# Fitting a nanobody to an acidic and aromatic site on a DUF6984 protein

A site that mixes carboxylates with aromatic and aliphatic side chains poses an awkward chemical problem. Covering the greasy groups is generally favorable, but doing so can strip water from the neighboring acids, which then need new polar partners. That is the situation on this bacterial DUF6984 domain-containing protein, and the binder is a 125-residue nanobody (VHH). All structures and binding outcomes here are computed, not measured.

Target sequence: MKNRRPTVQELSLIEFLVANAFVKIKDNWNGKLLVKPMSDGDMGSLCLCTDDRVSEEKRFFGKIASECKFVDKDGVVVIASLIIDTDGNLFELDIWKTNFEKLIEIPLTFEYLT

Starting nanobody: QVQLVETGGGLVQTGGSLRLSCKASGRTSSTKYMGWFRQAPGKERDFVAKIFWADGDTTYADSVKGRFTISRDNASNMVYLLMNNLKPEDTAVYYCAATTKVSGLVVGEAAYYYWGQGTQVTVSS

Co-folded model of the target and the binder:
């Protein structure tokens, strides 16, 4: 799959997670953000890229920067985790629909996990 | 799809050692954690150990820490559980499991989607 611009809903979720991150995330990512859907059974997980000059093979999982939850339209709890790479750049949005079924819709509101 | 097959279970005396193997056919880079769970008769299935595939980072249940070692071999798509100083309370069916999720909540069985059939380990007095 090629990189694309995030949808409005995807960007809203990522912005929420960035705003609540307990670690510093490098500035000026919003206008540069590209995403690529991951093979996770259509739960909505994304590879995140803010600099397409750096290949994926040279970026490494750093840490979870933020987590939130929401409820999908079918009542199932969903956990979203924002991951940064070892350089502090946005790396992955991991979405876990807790029954492992397809994500129906990213909602407008989220609940921060502490 | 990932298929998980455990081998290496059996009967062993207290204080003995055993190595379990799990072949993960069809594993890809989307697999983030693999782990071992165990279920003793009449009990719920409990976490034993997990390994993060990319960097080899490991986590253990307190009851096995210092005695059990989880490891993986990228080339063969194998995960191992080396069990030393076995005790009768380690008697259980041992399951290999895998997940694509990375949440800080990935320690319970609900976070794991792929499961093997299990292999019996019996530790005699």
């Amino acid at each position: 799959m090629k990189n694309r611009r995030p949808t409005v809903q995807e960007l809203s979720l990522i912005e929420f997670l960035v705003a609540n991150a307990f670690v510093k995330i490098k500035d000026n990512w919003n206008g540069k953000l590209l995403v690529k859907p991951m093979s996770d059974g259509d739960m909505g997980s994304l590879c995140l890229c803010t600099d397409d000059r750096v290949s994926e093979e040279k970026r490494f999982f750093g840490k979870i920067a933020s987590e939130c939850k929401f409820v999908d339209k079918d009542g199932v709890v969903v956990i979203a985790s924002l991951i940064i790479d070892t350089d502090g750049n946005l790396f992955e949005l991991d979405i876990w629909k807790t029954n492992f079924e397809k994500l129906i819709e990213i909602p407008l509101t989220f609940e921060y996990l502490t | 799809q990932v298929q998980l097959v455990e081998t290496g279970g059996g009967l062993v005396q207290t204080g003995g050692s055993l190595r379990l193997s799990c072949k993960a056919s069809g594993r890809t880079s989307s697999t983030k954690y693999m782990g071992w769970f165990r279920q003793a008769p009449g009990k719920e299935r409990d976490f034993v150990a997990k390994i993060f595939w990319a960097d080899g980072d490991t986590t253990y249940a307190d009851s096995v820490k210092g005695r059990f070692t989880i490891s993986r071999d990228n080339a063969s798509n194998m995960v191992y559980l080396l069990m030393n100083n076995l005790k009768p309370e380690d008697t259980a069916v041992y399951y290999c499991a895998a997940t694509t999720k990375v949440s800080g909540l990935v320690v319970g069985e609900a976070a794991y989607y792929y499961w093997g059939q299990g292999t019996q380990v019996t530790v005699s007095s």

Numbering runs sequentially along each chain, without an antibody scheme. The target's strands supply Glu67, Glu92 and Asp94 alongside Ile79, Ile83 and Trp96, while its loops add Asp40, Met43, Phe61 and Phe100. Every mutation is in the nanobody, and each candidate is built on the running best, initially the starting sequence.

## 1. S103I/A111W/Y113L

If the binder undergoes S103I/A111W/Y113L, its complex with the target is predicted to form far less readily. In the starting CDR3, Ser103 hydrogen-bonds to target Glu67, both Ser103 and Ala111 lie against target Trp96, and Tyr113 rests on target Phe100.

The candidate cannot be placed reliably on the target. Isoleucine lacks serine's hydroxyl, and tryptophan may be too large for alanine's space, but the three effects cannot be separated.

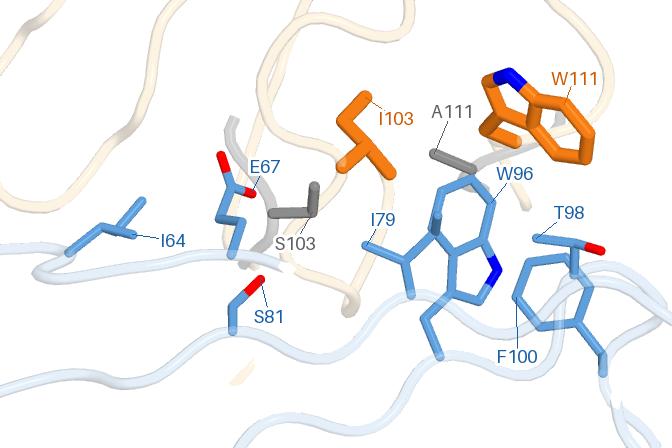
S103I and A111W near target Glu67, Trp96 and Phe100, with old side chains in gray, new ones in orange and target residues in blue. Dashes in these pictures mark polar contacts in a single prediction; the text goes by what most predictions agree on, which may be fewer bonds.

## 2. K101E/G104Y

For K101E/G104Y, the predicted outcome is a large loss of affinity. Lys101 in CDR3 forms salt bridges with target Asp40 and Asp94, hydrogen-bonds to target Ser45 and the Ile95 backbone, and leans on target Trp96. Binder Gly104 bonds through its backbone to target Glu67.

No dependable binding geometry emerges afterward. A glutamate facing two aspartates would probably be repelled, and the tyrosine may also crowd the loop.

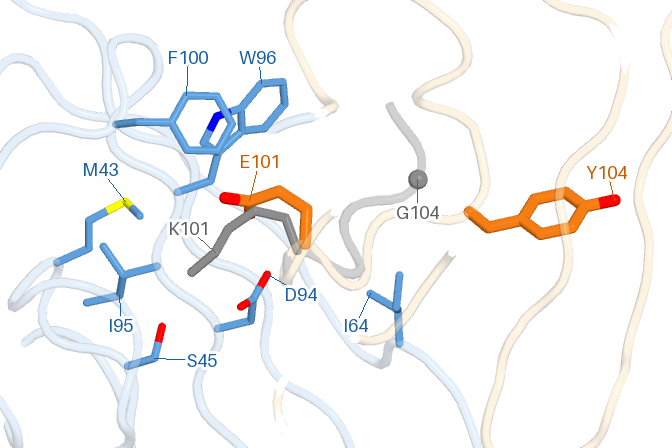
K101E/G104Y overlaid on the earlier pose, with target Ser45, Ile64, Asp94 and Trp96.

## 3. L105D

Applied to the running best, L105D strongly disfavors binding in the model. Leu105 in CDR3 makes a nonpolar contact with target Ile79, and with aspartate there the binder's placement becomes uncertain. The likely cost is twofold: hydrophobic packing disappears, and a negative charge approaches an already acidic surface.

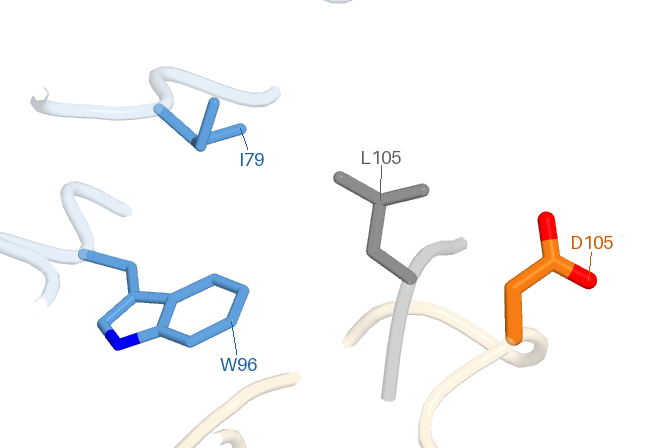
L105D overlaid on the earlier pose, beside target Ile79 and Trp96.

## 4. F52L/S103P/L105D

Predicted binding by the F52L/S103P/L105D variant trails that of the running best by a wide margin. The affected contacts are CDR2 Phe52 with target Phe61, binder Ser103 with target Glu67 and Trp96, and binder Leu105 with target Ile79.

There is no trustworthy complex to inspect. Since L105D is very damaging alone, this candidate says little about the other two mutations.

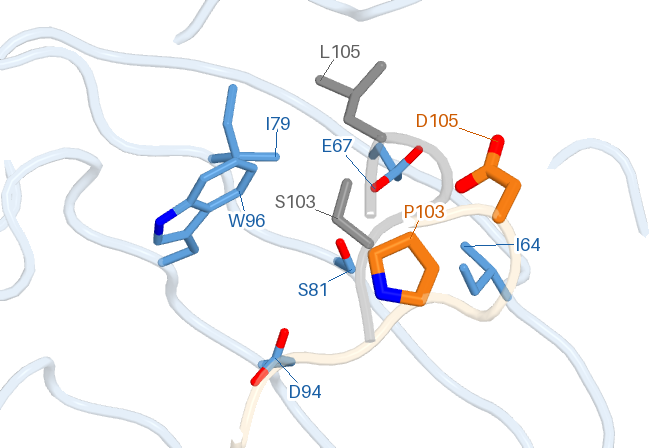
S103P and L105D superimposed on the earlier pose, with target Glu67, Ile79 and Trp96.

## 5. K101T/G104S

With K101T/G104S, the binder's modelled hold on the target is tighter. Thr101 gives up lysine's salt bridges and its bonds to target Ser45 and Ile95, but hydrogen-bonds to target Asp94 and still touches target Trp96. Ser104 keeps the backbone bond to target Glu67 and adds one from its side chain.

Small hydroxyl groups seem to suit these acids, perhaps because they cost less to dehydrate than a charged amine. Either mutation could be responsible for the gain, and both carry forward.

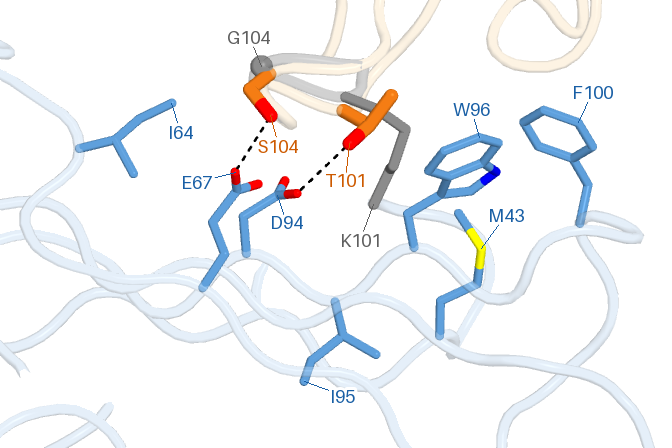
K101T/G104S among target Glu67, Asp94, Ile95 and Trp96.

## 6. G56D

After G56D, the computed affinity for the target is much lower. Neither glycine nor aspartate at this CDR2 position makes a lasting target contact, so the contacts do not explain the result. An altered loop shape or longer-range repulsion from the acidic site is possible.

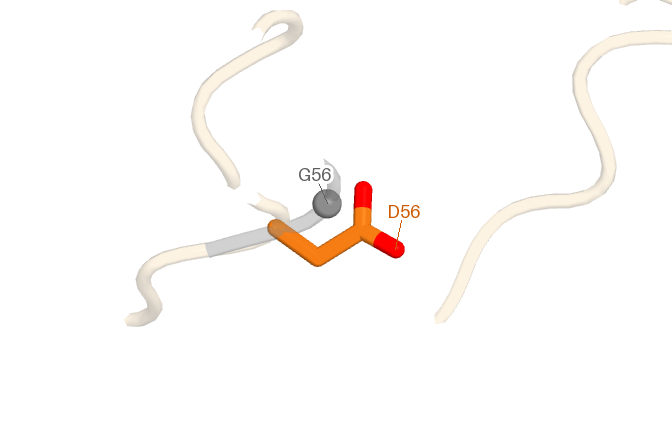
G56D, with no target residue close enough to be drawn.

## 7. K32D/A111G

With K32D/A111G in the binder, the complex is expected to form less readily. Lys32 in CDR1 has a salt bridge to target Glu92, whereas Asp32 finds no steady partner. Removing the methyl group of Ala111, which sits on target Trp96, leaves a glycine that only grazes that ring and target Phe100.

Elsewhere, binder Leu105 loses a contact with target Trp96, while binder Thr31 settles against target Phe61 and Glu92 and hydrogen-bonds to the latter. Those gains apparently fall short of the losses.

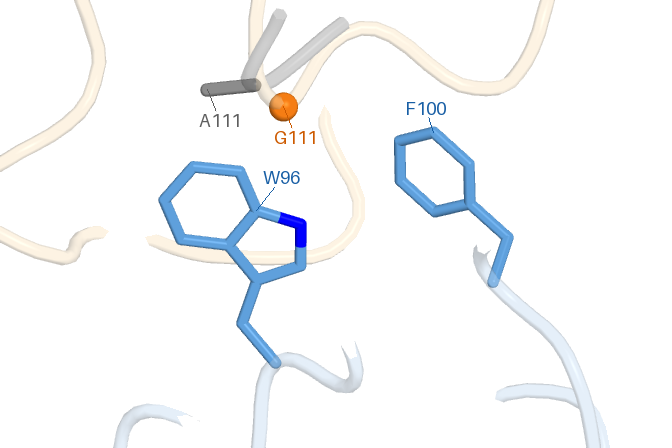
A111G next to target Trp96 and Phe100.

## 8. K32R/T100I/Y113M

The prediction for K32R/T100I/Y113M is a large gain of affinity. Arg32 preserves the salt bridge to target Glu92. Binder Thr100 only brushes target Met43 and Asp94, but Ile100 packs against target Asp40 and Met43. Met113 takes over tyrosine's contact with target Phe100.

Fuller nonpolar packing at binder position 100 is a plausible contributor, although this candidate alone cannot divide the credit. All three mutations join the running best.

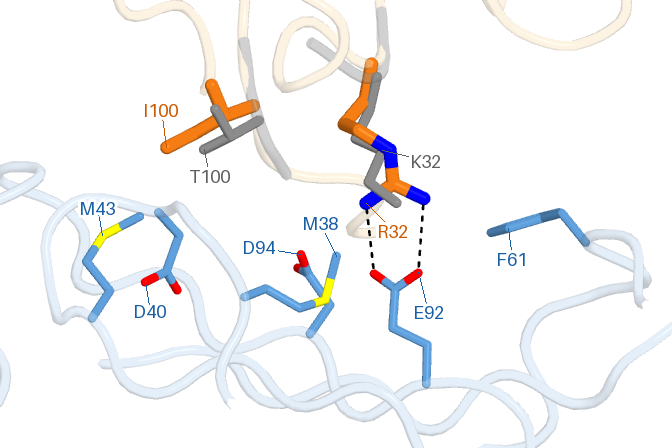
K32R and T100I with target Asp40, Met43, Phe61 and Glu92.

## 9. R32S

Introduced into the running best, R32S is predicted to disfavor binding heavily. The salt bridge to target Glu92 disappears, and Ser32 makes no persistent contact in its place. Serine is uncharged and presumably too short to reach the carboxylate.

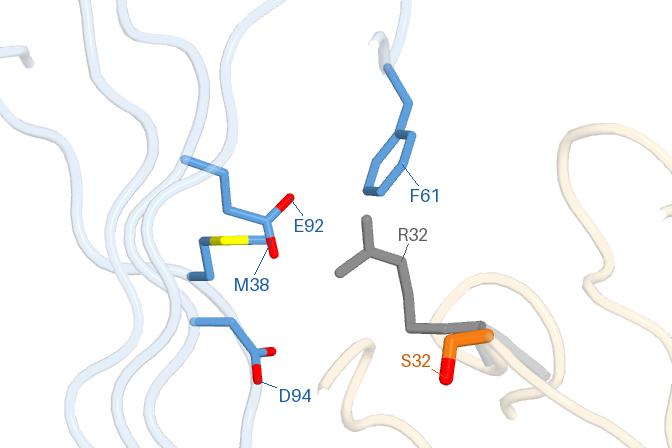
R32S near target Met38, Phe61, Glu92 and Asp94.

## 10. R32K

Modelled binding by the R32K variant falls far behind that of the running best. Lysine still forms the salt bridge with target Glu92, so the presence of that contact cannot explain the gap. Arginine's flat guanidinium group may offer better hydrogen-bond geometry or tolerate partial burial more easily.

This reversion isolates one part of candidate 8 and shows that, in this background, the predictions favor arginine specifically. Arg32 stays.

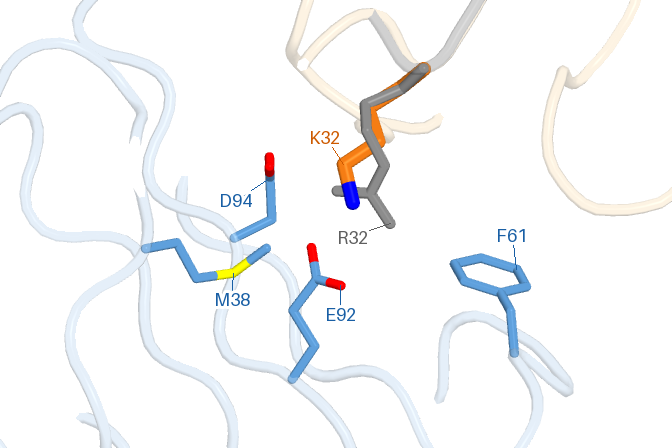
R32K near target Met38, Phe61, Glu92 and Asp94.

## 11. G108I

The mutation is G108I, and the predicted hold on the target is tighter. This CDR3 position has no stable target contact before or after, so the contacts offer no explanation. Replacing flexible glycine with a branched residue might steady the loop in its binding shape. Ile108 is carried forward.

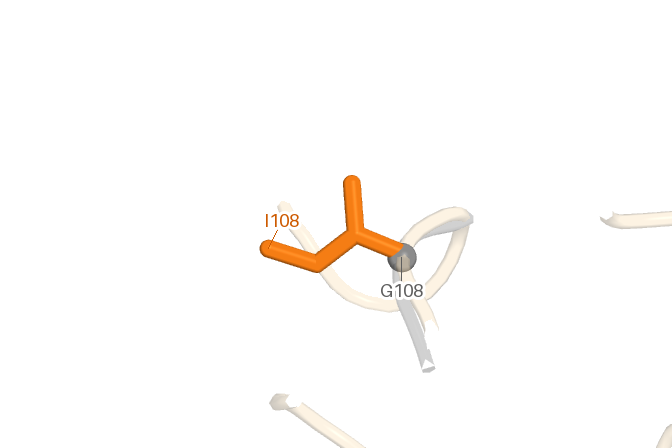
G108I, with no target residue near enough to appear.

## 12. S30G/S103P

After S30G/S103P, the expected affinity is far lower. Ser30 in CDR1 hydrogen-bonds to the backbone of target Ser39, a link that glycine loses. Pro103 trades serine's bond with target Glu67 for contact with target Trp96, which binder Ala110 now also touches.

The extra packing seems a poor exchange for the polar links, and proline may strain CDR3 as well. Neither mutation is tested alone.

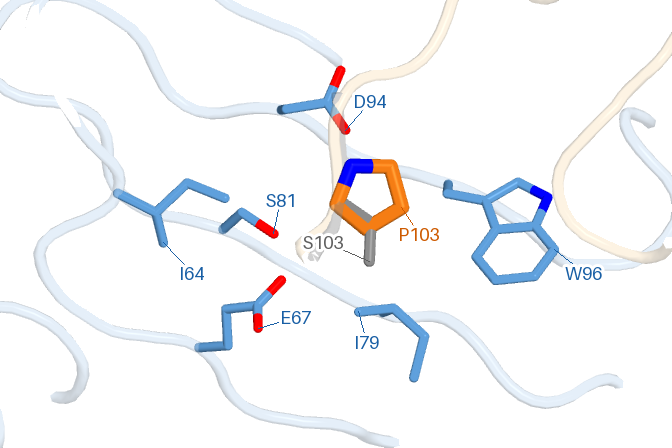
S103P among target Glu67, Ile79, Ser81 and Trp96.

## 13. F52L/T101K/S103L

If the binder takes on F52L/T101K/S103L, the modelled complex forms much less readily. Leu52 still meets target Phe61, and Lys101 recovers its salt bridges to target Asp40 and Asp94 and its bonds to target Ser45 and Ile95. Leu103 lies against target Ile79 and Trp96 but loses the bond to target Glu67. Binder Ala110 gains contact with target Trp96, while binder Ile100 loses target Met43.

New salt bridges and packing evidently guarantee nothing. Taking a partner from target Glu67, disturbing binder Ile100 or removing the ring of binder Phe52 could each outweigh them.

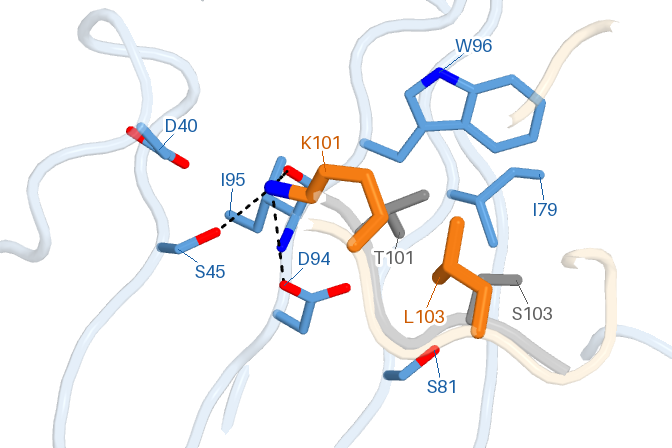
T101K and S103L with target Asp40, Ser45, Ile79, Asp94 and Trp96.

## 14. R32G/S103D/L105V

For R32G/S103D/L105V, the computed outcome is a severe loss of affinity. The candidate has no reliable docked arrangement, so any explanation rests on the old contacts. Gly32 cannot form the bridge to target Glu92, Asp103 puts an acid where serine bonds to target Glu67, and Val105 has less reach than leucine toward target Ile79 and Trp96. All three may contribute.

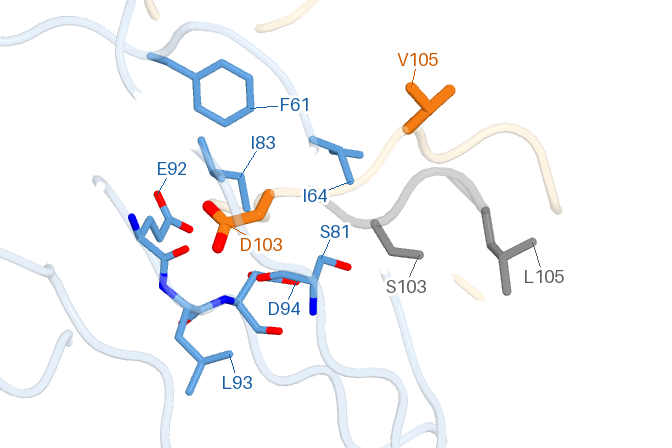
S103D and L105V overlaid on the earlier pose, with target Phe61, Ile83, Glu92 and Asp94.

## 15. S104D

Applied to the running best, S104D sharply disfavors predicted binding. Ser104 engages target Glu67 through both backbone and side chain, and with aspartate the model finds no convincing placement. A carboxylate cannot replace the hydroxyl as a hydrogen-bond donor and probably repels the glutamate.

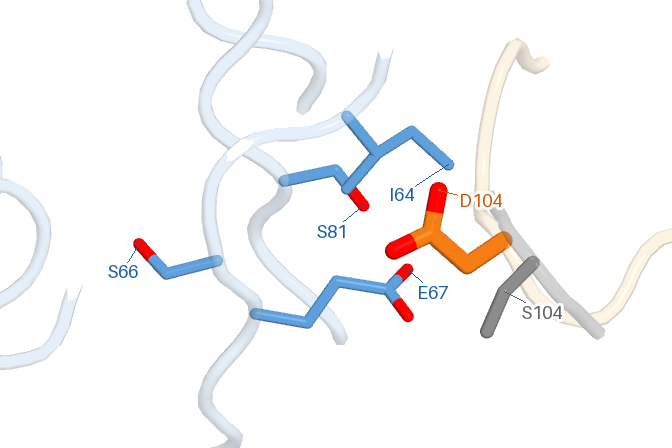
S104D superimposed on the earlier pose, with target Ile64, Ser66, Glu67 and Ser81.

## 16. S30T/F52W

Computed binding by the S30T/F52W variant trails that of the running best. Thr30 retains a hydroxyl, yet only skims target Ser39 instead of bonding to its backbone. Trp52 contacts target Phe61, as phenylalanine does. Threonine's methyl group may misalign the hydroxyl, or the larger ring may fit less well.

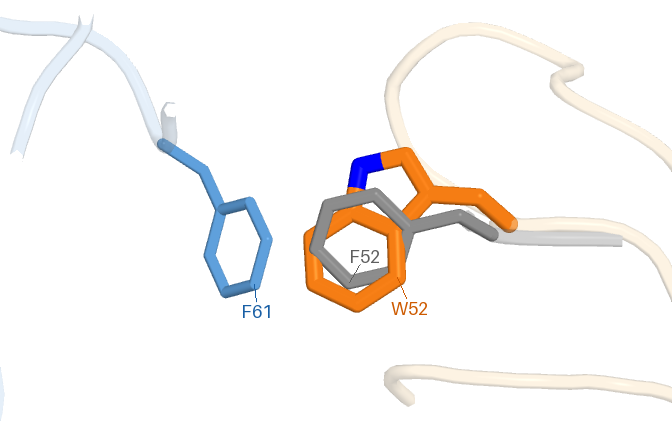
F52W beside target Phe61.

## 17. F52G/S104P

With F52G/S104P, the binder's predicted hold is far looser. Gly52 has no side chain to set against target Phe61. Pro104 lacks both the hydroxyl and the backbone NH of serine, and it touches target Trp96 instead of bonding to target Glu67. The nanobody also sits differently on the target, possibly because two anchoring points go at once.

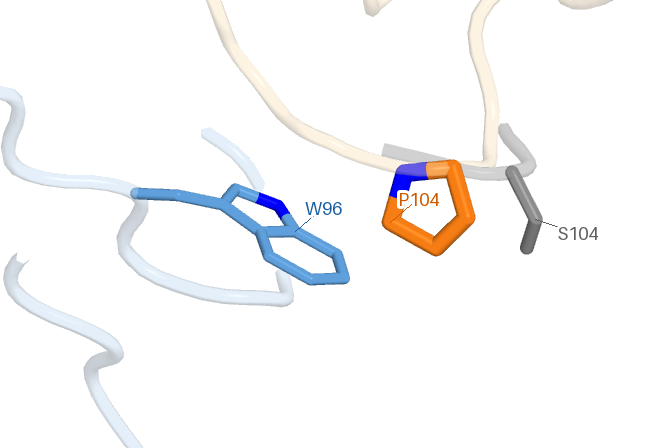
S104P near target Trp96, with the earlier binder overlaid on the new pose.

## The final design and what this target wants

The overall best is candidate 11, which carries K32R/T100I/K101T/G104S/G108I/Y113M. It is predicted to bind far better than the starting nanobody, and its interface is modelled with confidence.

Final nanobody: QVQLVETGGGLVQTGGSLRLSCKASGRTSSTRYMGWFRQAPGKERDFVAKIFWADGDTTYADSVKGRFTISRDNASNMVYLLMNNLKPEDTAVYYCAATITVSSLVVIEAAYMYWGQGTQVTVSS

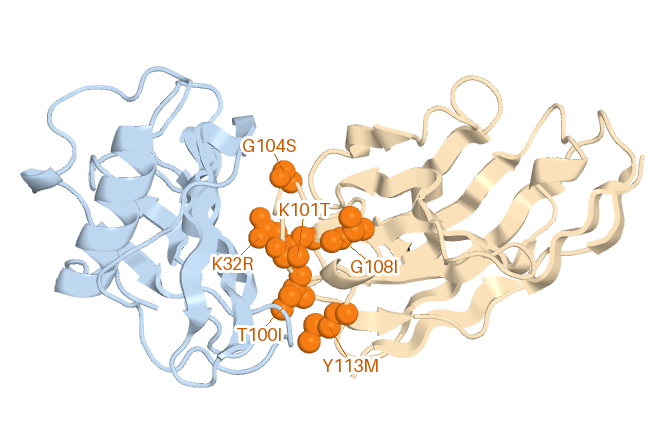
The whole final complex, with the target in pale blue, the binder in pale orange and side chains that differ from the start as orange spheres.

The predictions favor a binder that matches each acid with a suitable donor. Target Glu92 is best served by binder Arg32, well ahead of lysine or serine. In CDR3, the favored design uses small hydroxyl residues: Thr101 for target Asp94, and Ser103 and Ser104 for target Glu67. Binder Ser30 adds a bond to the backbone of target Ser39.

Around those polar links, the predictions favor nonpolar side chains. Binder Phe52 covers target Phe61, binder Ile100 meets target Asp40 and Met43, and binder Leu105 spans target Ile79 and Trp96. Binder Ala111 and Met113 rest on target Trp96 and Phe100, respectively. Binder Val102, never mutated, contacts target Phe61, Ile83 and Asp94. Many of these positions change only in combination, so their individual preferences remain tentative.

The clearest things to avoid, by these predictions, are aspartate at binder positions 56, 104 or 105 and the loss of Arg32. Every candidate that replaces binder Ser103 also fares much worse, though always with other mutations present. Finally, loop positions without direct contacts deserve attention, since the models prefer glycine to aspartate at binder position 56 and isoleucine to glycine at 108.